User: The target is an HTH arsR-type domain-containing protein from Lactobacillales.

Target sequence: MTYESYAKIAKALSEPKRVKILDMLSCGEMCACDILEHFDFTQPTLSHHIKVLTEAGMVTSEKKGTWHHYSLNEETAKQYIQETVHLLTHAADCICIKEGNKTDKTNLGVLQ

Starting antibody Fv: VH: QVQLQQSGAELVKPGASVKLSCKASGYTSSSYSFYWVKQRPGQGLEWIGEIFPKYGETNFNEKFKSKATLTVDKSSSTAYMQLSSLTSEDSAVYYCTRPGSRGYWGQGTLVTVSA VL: DIQMTQSPASLSVSVGETVTITCRASENIDNRLAWYQQKQGKSPQLLVYAASNLADGVPSRFSGSGSGTQYSLKINSLQSEDFGSYYCQHKRGFPRTFGGGTKLEIK

The predicted pose of the binder on its target:
Amino acid sequence: MTYESYAKIAKALSEPKRVKILDMLSCGEMCACDILEHFDFTQPTLSHHIKVLTEAGMVTSEKKGTWHHYSLNEETAKQYIQETVHLLTHAADCICIKEGNKTDKTNLGVLQ
Amino acid sequence: QVQLQQSGAELVKPGASVKLSCKASGYTSSSYSFYWVKQRPGQGLEWIGEIFPKYGETNFNEKFKSKATLTVDKSSSTAYMQLSSLTSEDSAVYYCTRPGSRGYWGQGTLVTVSA
Amino acid sequence: DIQMTQSPASLSVSVGETVTITCRASENIDNRLAWYQQKQGKSPQLLVYAASNLADGVPSRFSGSGSGTQYSLKINSLQSEDFGSYYCQHKRGFPRTFGGGTKLEIK
């Protein structure tokens, strides 16, 4: 996962309505008709939100008869979770630790 | 298959409170709101409000906002509606329903407020 | 709040007749309208969602139509099991208001 692709997902999730759509999809596929029943926005507005999620790779779409059906892309979701944990937690392979610098204790040969 | 099983009939005194339940089964998803609907004898349907299970987000008909409190227990897939300060105007059948194209309704709970 | 004006309030008809029930919304509801049938002593059942889509298992003699502020439910060749009360409901905004209902009775 690149910084660009991660940021695109984060931007897609910056809208609370899109977060709610993902939450609804976390338990399985839903049709557009049922998603709309939980919001005050129009069908074109839903299509816009879905497009943002689809272009970020978080949602997949399949047309079944009259209505589109949407699903969470579980592979992308897992990658985003893993990358978020990596970015927001202290890792043993941190660049500063591995590269060391002239003032770093590990660079002076005192390792534990 | 999806079912909405509501609690049994209630006979209560004016000024009391009552807590009605609606248990969803046949799906483990919390992707759908619970709607609550009132129907007085011989009268039409009134939408009371909704609750979305994840964070307990609610929307109310303003008429019922001080009368009804909506909660959900996600672990049991059970929605609750508490009706407070009961009067004879609150005597009705109360339905829970799941919005969407499939149209699932509970069987209704009769509440009778009698001195 | 969006008001739903449903008409007629009651209607006496014979089996085999064609019936039209109407709902008018106080503002555009973008086809976000459902129709329900309620037989006496029973829970409501969904007939139509999103103005014109039949719910599963609903006979094809039922149809929904309309747009904007004007919506209709049509029952062709009425059957004896079709008598009862009918309600529209919008889902455009909150509250999700019902129409006042239409009682369909045997003439």
């Amino acid at each position: 996962m690149t910084y660009e692709s991660y940021a695109k997902i984060a931007k897609a999730l910056s809208e609370p309505k899109r977060v709610k759509i993902l939450d609804m999809l976390s338990c399985g596929e839903m049709c557009a008709c049922d998603i709309l029943e939980h919001f005050d926005f129009t069908q074109p507005t839903l299509s816009h939100h879905i497009k943002v999620l689809t272009e970020a790779g978080m949602v997949t779409s399949e047309k079944k008869g009259t209505w589109h059906h949407y699903s969470l892309n579980e592979e992308t979701a897992k990658q985003y979770i893993q990358e978020t944990v990596h970015l927001l937690t202290h890792a043993a392979d941190c660049i500063c630790i591995k590269e060391g610098n002239k003032t770093d204790k590990t660079n002076l040969g005192v390792l534990q | 298959q999806v079912q909405l099983q509501q609690s049994g009939a209630e006979l209560v005194k004016p000024g009391a409170s009552v807590k009605l339940s609606c248990k969803a089964s046949g799906y483990t998803s919390s992707s759908y709101s619970f709607y609550w609907v009132k129907q007085r004898p011989g009268q039409g349907l009134e939408w009371i409000g909704e609750i979305f299970p994840k964070y307990g987000e609610t929307n109310f008909n303003e008429k019922f906002k001080s009368k009804a409190t909506l909660t959900v227990d996600k672990s049991s897939s059970t929605a609750y509606m508490q009706l407070s300060s009961l009067t004879s105007e609150d005597s009705a059948v109360y339905y829970c329903t799941r919005p969407g194209s499939r149209g699932y309704w509970g069987q209704g709970t009769l509440v009778t407020v009698s001195a | 709040d969006i008001q739903m004006t449903q008409s007629p309030a009651s209607l006496s008809v014979s089996v085999g007749e064609t019936v039209t029930i109407t709902c008018r919304a106080s503002e555009n509801i973008d086809n976000r309208l459902a129709w329900y049938q309620q037989k006496q002593g029973k829970s409501p059942q969904l007939l139509v969602y999103a103005a014109s889509n039949l719910a599963d298992g609903v006979p094809s003699r039922f149809s929904g139509s309309g747009s904007g502020t004007q919506y209709s439910l049509k029952i062709n060749s009425l059957q004896s099991e079709d008598f009862g009360s009918y309600y529209c409901q919008h889902k455009r905004g909150f509250p999700r208001t019902f129409g006042g209902g239409t009682k369909l009775e045997i003439k």

Advisor: Every structure and outcome here is a prediction, with no binding measurements behind it.

User: Numbering each chain sequentially, what does HC S33T do in CDR-H1?

Advisor: The backbone of HC S33 hydrogen-bonds to target H38. With threonine, the candidate scores below the starting design, which remains the running best. HC T33 also bonds to H38, but LC Y49 loses target W67. The branched side chain may shift how the antibody sits.

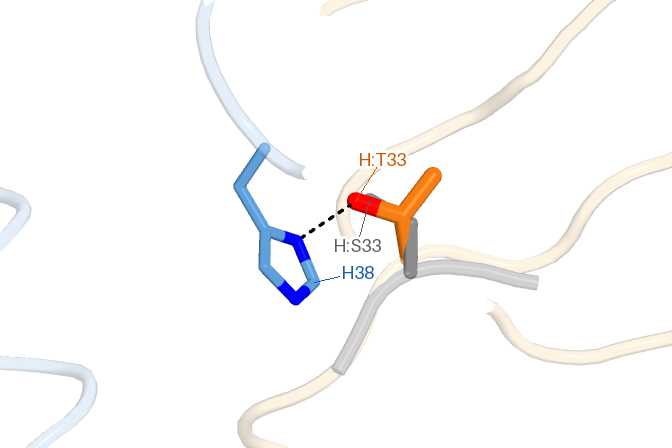
HC S33T beside target H38, with the old side chain gray, the new one orange and target residues blue. Dashes in these pictures mark polar contacts in a single prediction; the discussion ignores those that don't recur across predictions.

User: What about HC Y32N, HC G100P and LC K91R together?

Advisor: HC Y32 rests against target M30, D34 and H38 and hydrogen-bonds to D34. In CDR-H3, the HC G100 backbone bonds to target E37, which also forms a salt bridge with LC K91. The modelled interface deteriorates. LC R91 keeps the bridge, but HC N32 and HC P100 only graze the target. Asparagine lacks the ring's surface and proline has no backbone NH to donate, so either could be responsible.

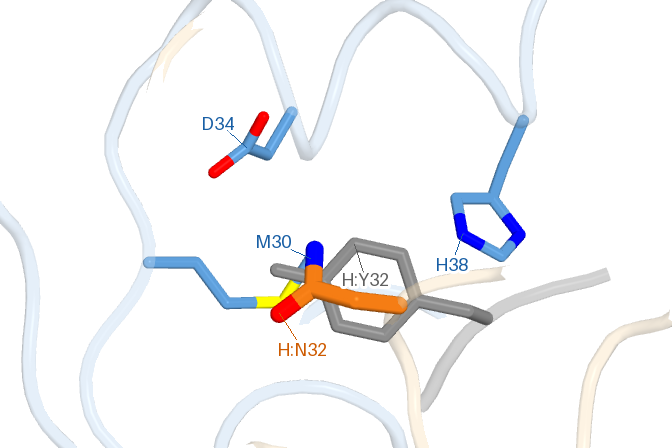
HC Y32N with target M30, D34 and H38.

User: Suppose HC S33P is combined with LC R92Y and LC F94Y.

Advisor: HC S33 holds target H38 through its backbone. In CDR-L3, LC R92 bonds to the backbone of target D40, and LC F94 lies against that residue. This candidate comes out far behind in the prediction. It cannot be placed reliably on the target, so there are no contacts to explain why.

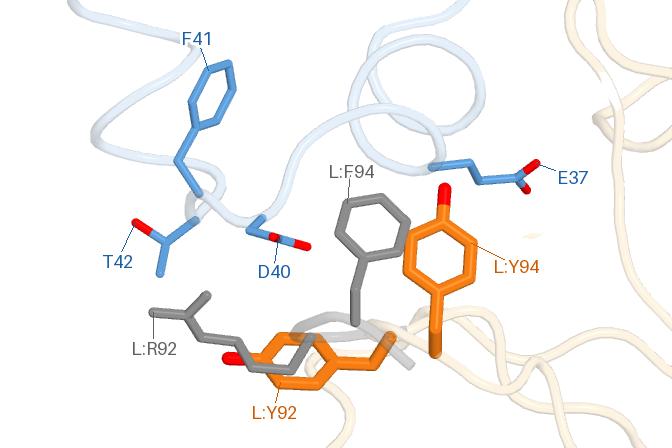
LC R92Y and LC F94Y with target E37, D40, F41 and T42.

User: How does the set LC R32K, LC F94K and LC R96K fare?

Advisor: LC R32, in CDR-L1, touches target L36 and bonds to the backbone of L36, F39 and F41. LC F94 covers target D40, while LC R96 bonds to the backbone of target E37 and F39. The lysines score below the running best. LC K32 retains the hydrogen bonds and LC K94 gains a salt bridge to D40, but packing against L36 and the LC 96 bond to F39 disappear. The new charge pair apparently does not make up for these losses.

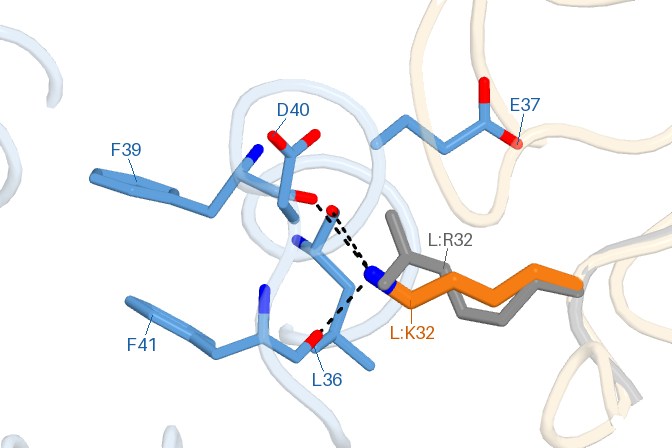
LC R32K with target L36, E37, F39, D40 and F41.

User: And LC G93R in CDR-L3?

Advisor: LC G93 only brushes target D40. The modelled interface improves, making this the running best. LC R93 lies against D40, and the LC F94 backbone gains a hydrogen bond to it. A long, positive side chain plausibly suits this acidic spot and may help position the loop.

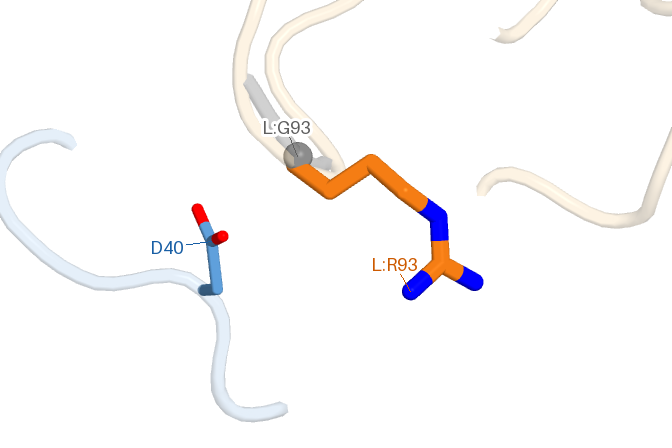
LC G93R beside target D40.

User: What happens with HC F52R in CDR-H2?

Advisor: The ring of HC F52 sits against target K20, M24 and H38. Arginine comes out behind in the prediction. It forms a salt bridge with target D23 and still touches K20 and M24, but it loses H38, as does HC S33. Its positive charge also lies close to that of K20, so repulsion probably adds to the cost.

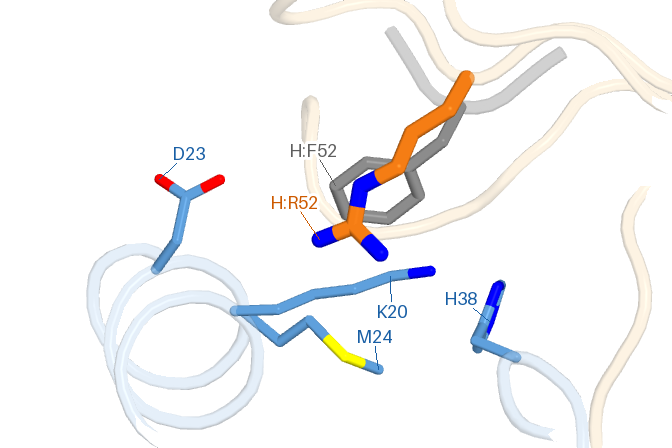
HC F52R with target K20, D23, M24 and H38.

User: How about LC F94Q?

Advisor: LC F94 now meets target D40 through both its ring and its backbone. The candidate scores below the running best. Glutamine hardly reaches D40, and LC R96 loses its bonds to the backbone of target E37 and F39. The ring may help hold CDR-L3 in place.

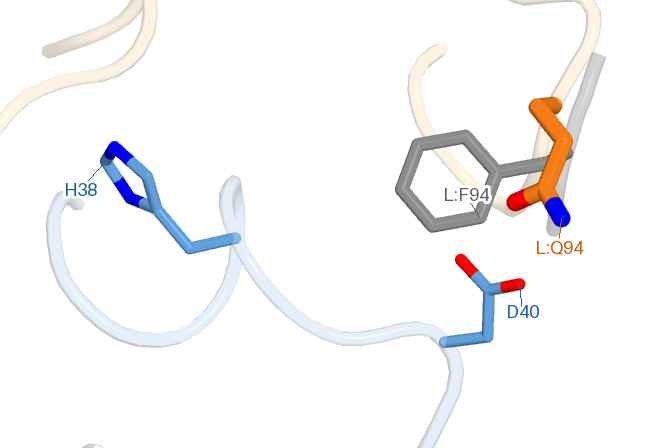
LC F94Q with target H38 and D40.

User: Take HC S31N, HC Y35F and LC R92Y together.

Advisor: HC S31 touches target M24 and bonds to its backbone, HC Y35 now just skims target E37, and LC R92 bonds to the target D40 backbone. The modelled interface deteriorates. HC N31 keeps its hold on M24 and adds target C27 and M30, while HC F35 stays marginal. LC Y92 trades the D40 bond for contact with target T42, a plausible cost, though not an isolated one.

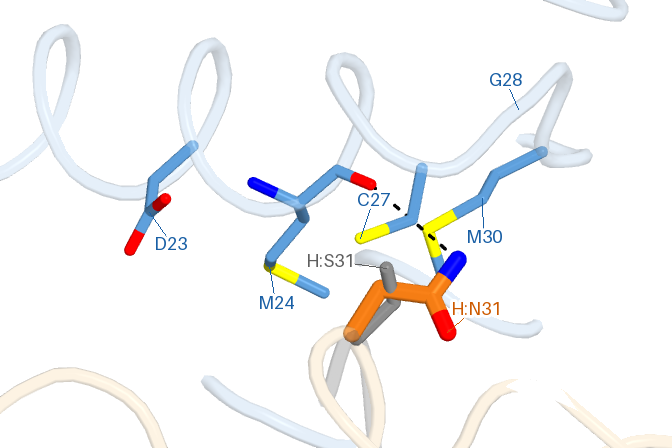
HC S31N with target D23, M24, C27, G28 and M30.

User: What do HC S30T, HC Y35F and LC R32Q do as a group?

Advisor: HC S30 and HC Y35 make only glancing contact with target C27 and E37, respectively. LC R32 bonds to the backbone of target L36, F39 and F41. The candidate comes out ahead in the prediction, and the whole group enters the running best. Both HC positions remain peripheral, while LC Q32 touches L36 and keeps only the F41 bond. Elsewhere, HC P99 gains target H38 and LC D30 gains target T42, though LC F94 and LC R96 lose polar links to target D40. The antibody may settle into a better fit, but no single mutation can take the credit.

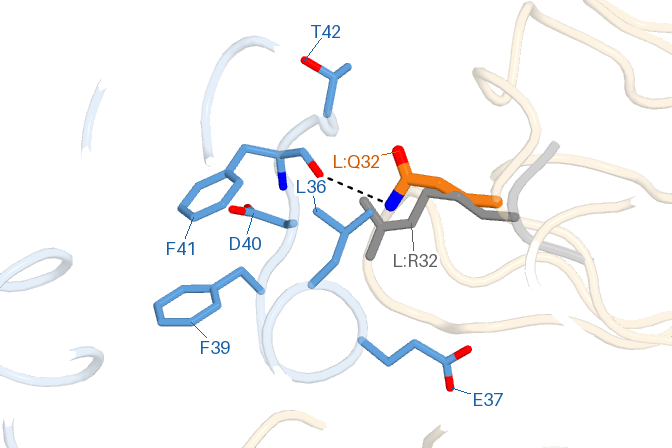
LC R32Q with target L36, E37, F39, D40, F41 and T42.

User: What does the prediction make of HC F52K?

Advisor: HC F52 still spans target K20, M24 and H38. With lysine, the modelled interface deteriorates sharply. The ring's packing vanishes, a positive charge sits near K20, and HC S31 and HC S33 lose their bonds to M24 and H38. As with arginine, a flexible cation seems a poor substitute for the ring.

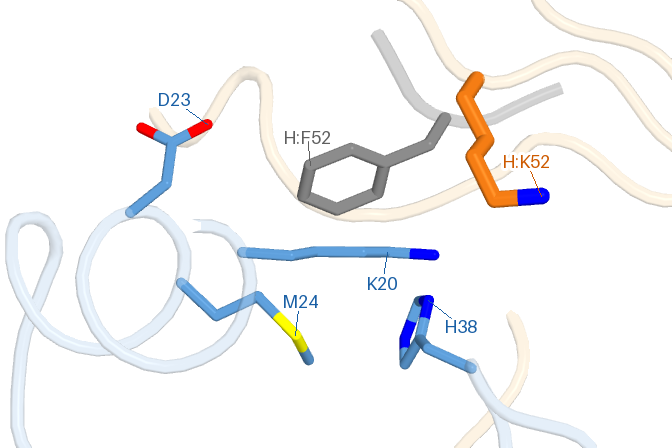
HC F52K with target K20, D23, M24 and H38.

User: And LC D30E in CDR-L1?

Advisor: LC D30 leans on target T42. The candidate scores about level with the running best and is not kept. Glutamate makes the same contact with the same charge, so its extra length seems to matter little.

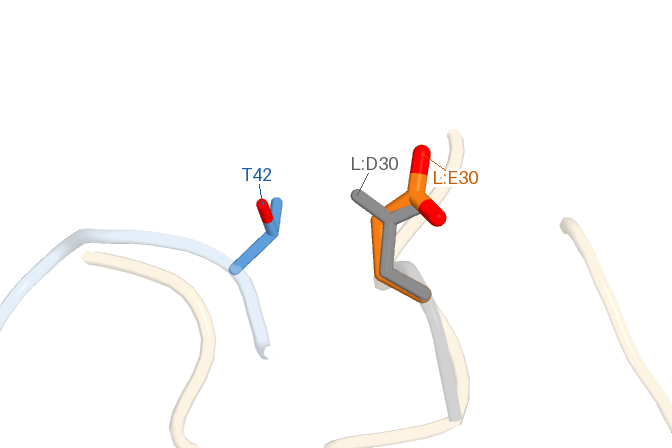
LC D30E beside target T42.

User: What about HC K54T in CDR-H2?

Advisor: HC K54 lies against target D23, forms a salt bridge with it, and hydrogen-bonds to its backbone and to target S26. Threonine scores above the running best and is carried forward. It touches and hydrogen-bonds to D23, although HC E57 loses its salt bridge to target K20 and HC Y32 slips off target D34. A short side chain may hold D23 with less loss of flexibility, but the contacts alone do not explain the gain.

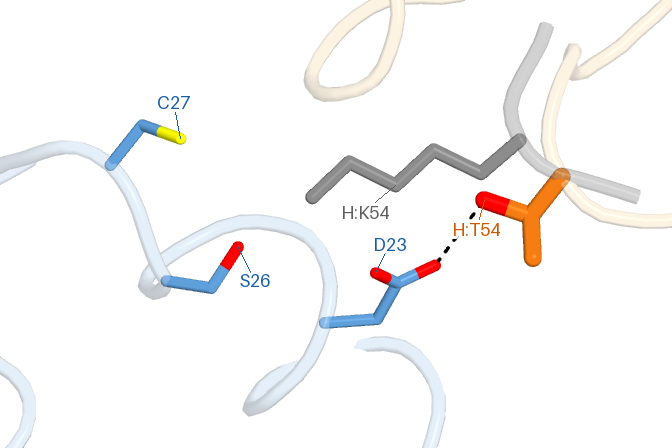
HC K54T with target D23, S26 and C27.

User: How does LC R92E fare?

Advisor: LC R92 donates a hydrogen bond to the target D40 backbone. The mutation comes out behind in the prediction. Glutamate merely skirts the target loop from F39 to T42. Its side chain cannot donate that bond, and its charge probably sits poorly near D40.

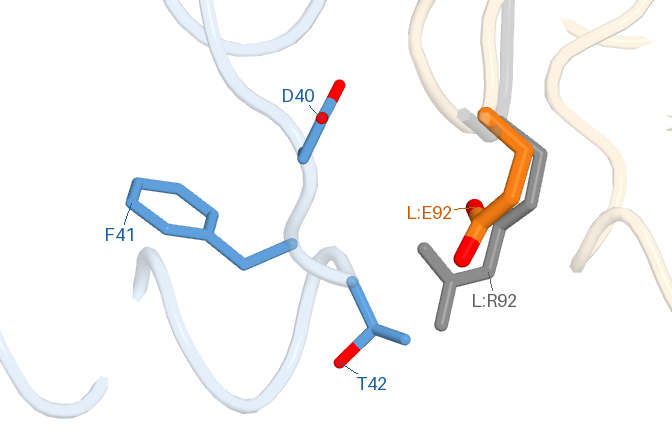
LC R92E with target D40, F41 and T42.

User: What about the framework mutation LC Y49W?

Advisor: LC Y49 rests against target C33 and W67. The modelled interface is essentially unchanged, so tyrosine stays. Tryptophan touches the same residues, suggesting that either ring covers this patch adequately.

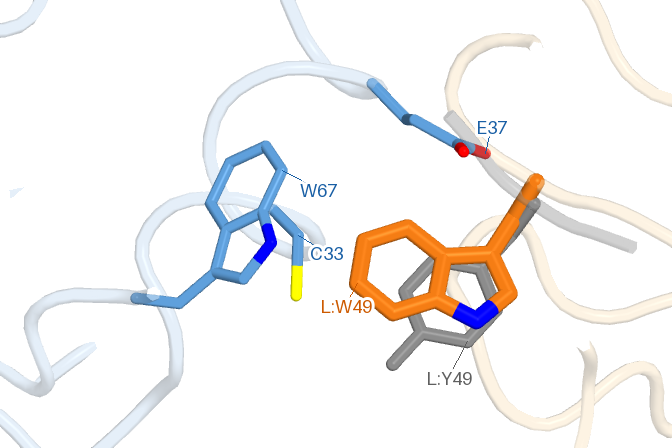
LC Y49W with target C33, E37 and W67.

User: Consider HC Y32F, HC F52L and HC T54N together.

Advisor: HC Y32 touches target M30 and H38, HC F52 covers target K20, M24 and H38, and HC T54 holds target D23. The candidate scores far below the running best. HC F32 adds target D34 and HC N54 keeps the D23 contacts, but HC L52 reaches only K20. Losing the ring is the likeliest cause, although the other mutations may contribute.

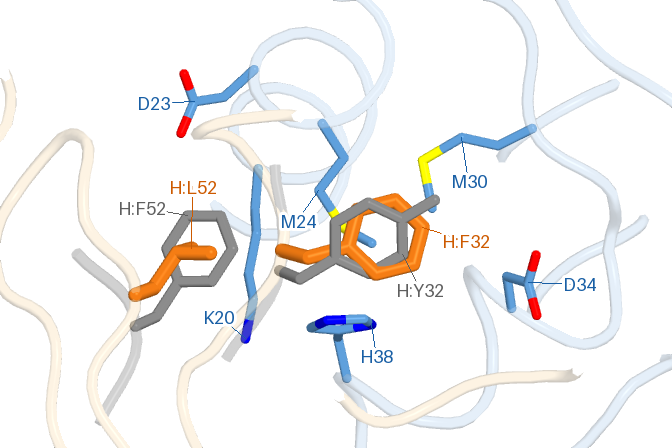
HC F52L and HC Y32F with target K20, D23, M24, M30, D34 and H38.

User: And HC F35Y, HC F52Y and HC S101T?

Advisor: HC F35 scarcely meets target E37, HC F52 lies on target K20, M24 and H38, and HC S101 bonds to target D34 through backbone and side chain. The combination comes out behind in the prediction. HC Y35 bonds to the E37 backbone, HC Y52 keeps the ring contacts, and HC T101 holds D34 while adding target C33. HC S31 loses its packing against M24 and LC Y49 loses C33, but the contacts offer no clear explanation.

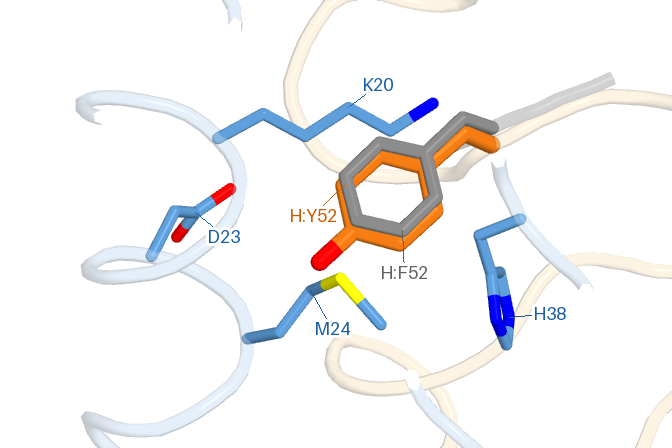
HC F52Y with target K20, D23, M24 and H38.

User: Which design is best overall?

Advisor: The one carrying HC S30T, HC Y35F, HC K54T, LC R32Q and LC G93R. It scores far above the start, with a confidently predicted interface.

Its sequence: VH: QVQLQQSGAELVKPGASVKLSCKASGYTSTSYSFFWVKQRPGQGLEWIGEIFPTYGETNFNEKFKSKATLTVDKSSSTAYMQLSSLTSEDSAVYYCTRPGSRGYWGQGTLVTVSA VL: DIQMTQSPASLSVSVGETVTITCRASENIDNQLAWYQQKQGKSPQLLVYAASNLADGVPSRFSGSGSGTQYSLKINSLQSEDFGSYYCQHKRRFPRTFGGGTKLEIK

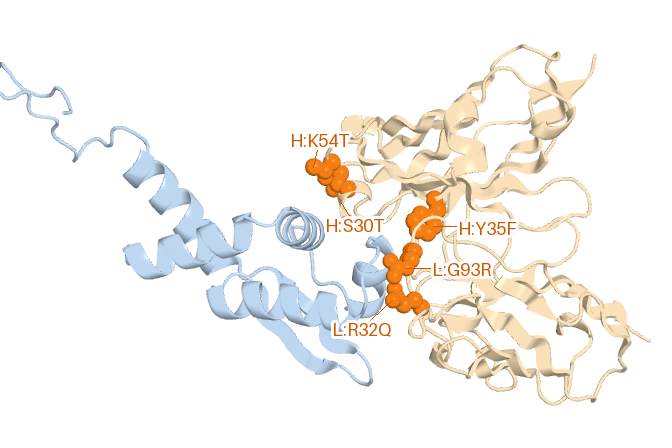
The final complex, with the target pale blue, the binder pale orange and side chains that differ from the start as orange spheres.

User: What does this target want from a binder?

Advisor: On the target's helices, the predictions favor phenylalanine at HC 52 against K20, M24 and H38, an aromatic ring at HC 32 over M30 and H38, and threonine at HC 54 for D23. Small residues at HC 31, 33, 100 and 101 supply hydrogen bonds to M24, H38, E37 and D34, while a positive side chain at LC 91 pairs with E37.

Around the target's D40 loop, they favor arginine at LC 92, 93 and 96 and phenylalanine at LC 94. Glutamine at LC 32 rests on target L36, and either tyrosine or tryptophan at LC 49 covers target C33 and W67.

They disfavor a positive charge at HC 52, an acid at LC 92, branching at HC 33 and losing the ring at LC 94. Prolines at HC 33 and 100 are suspect, though seen only in combinations. An added salt bridge is not expected to help if it costs existing packing and backbone hydrogen bonds.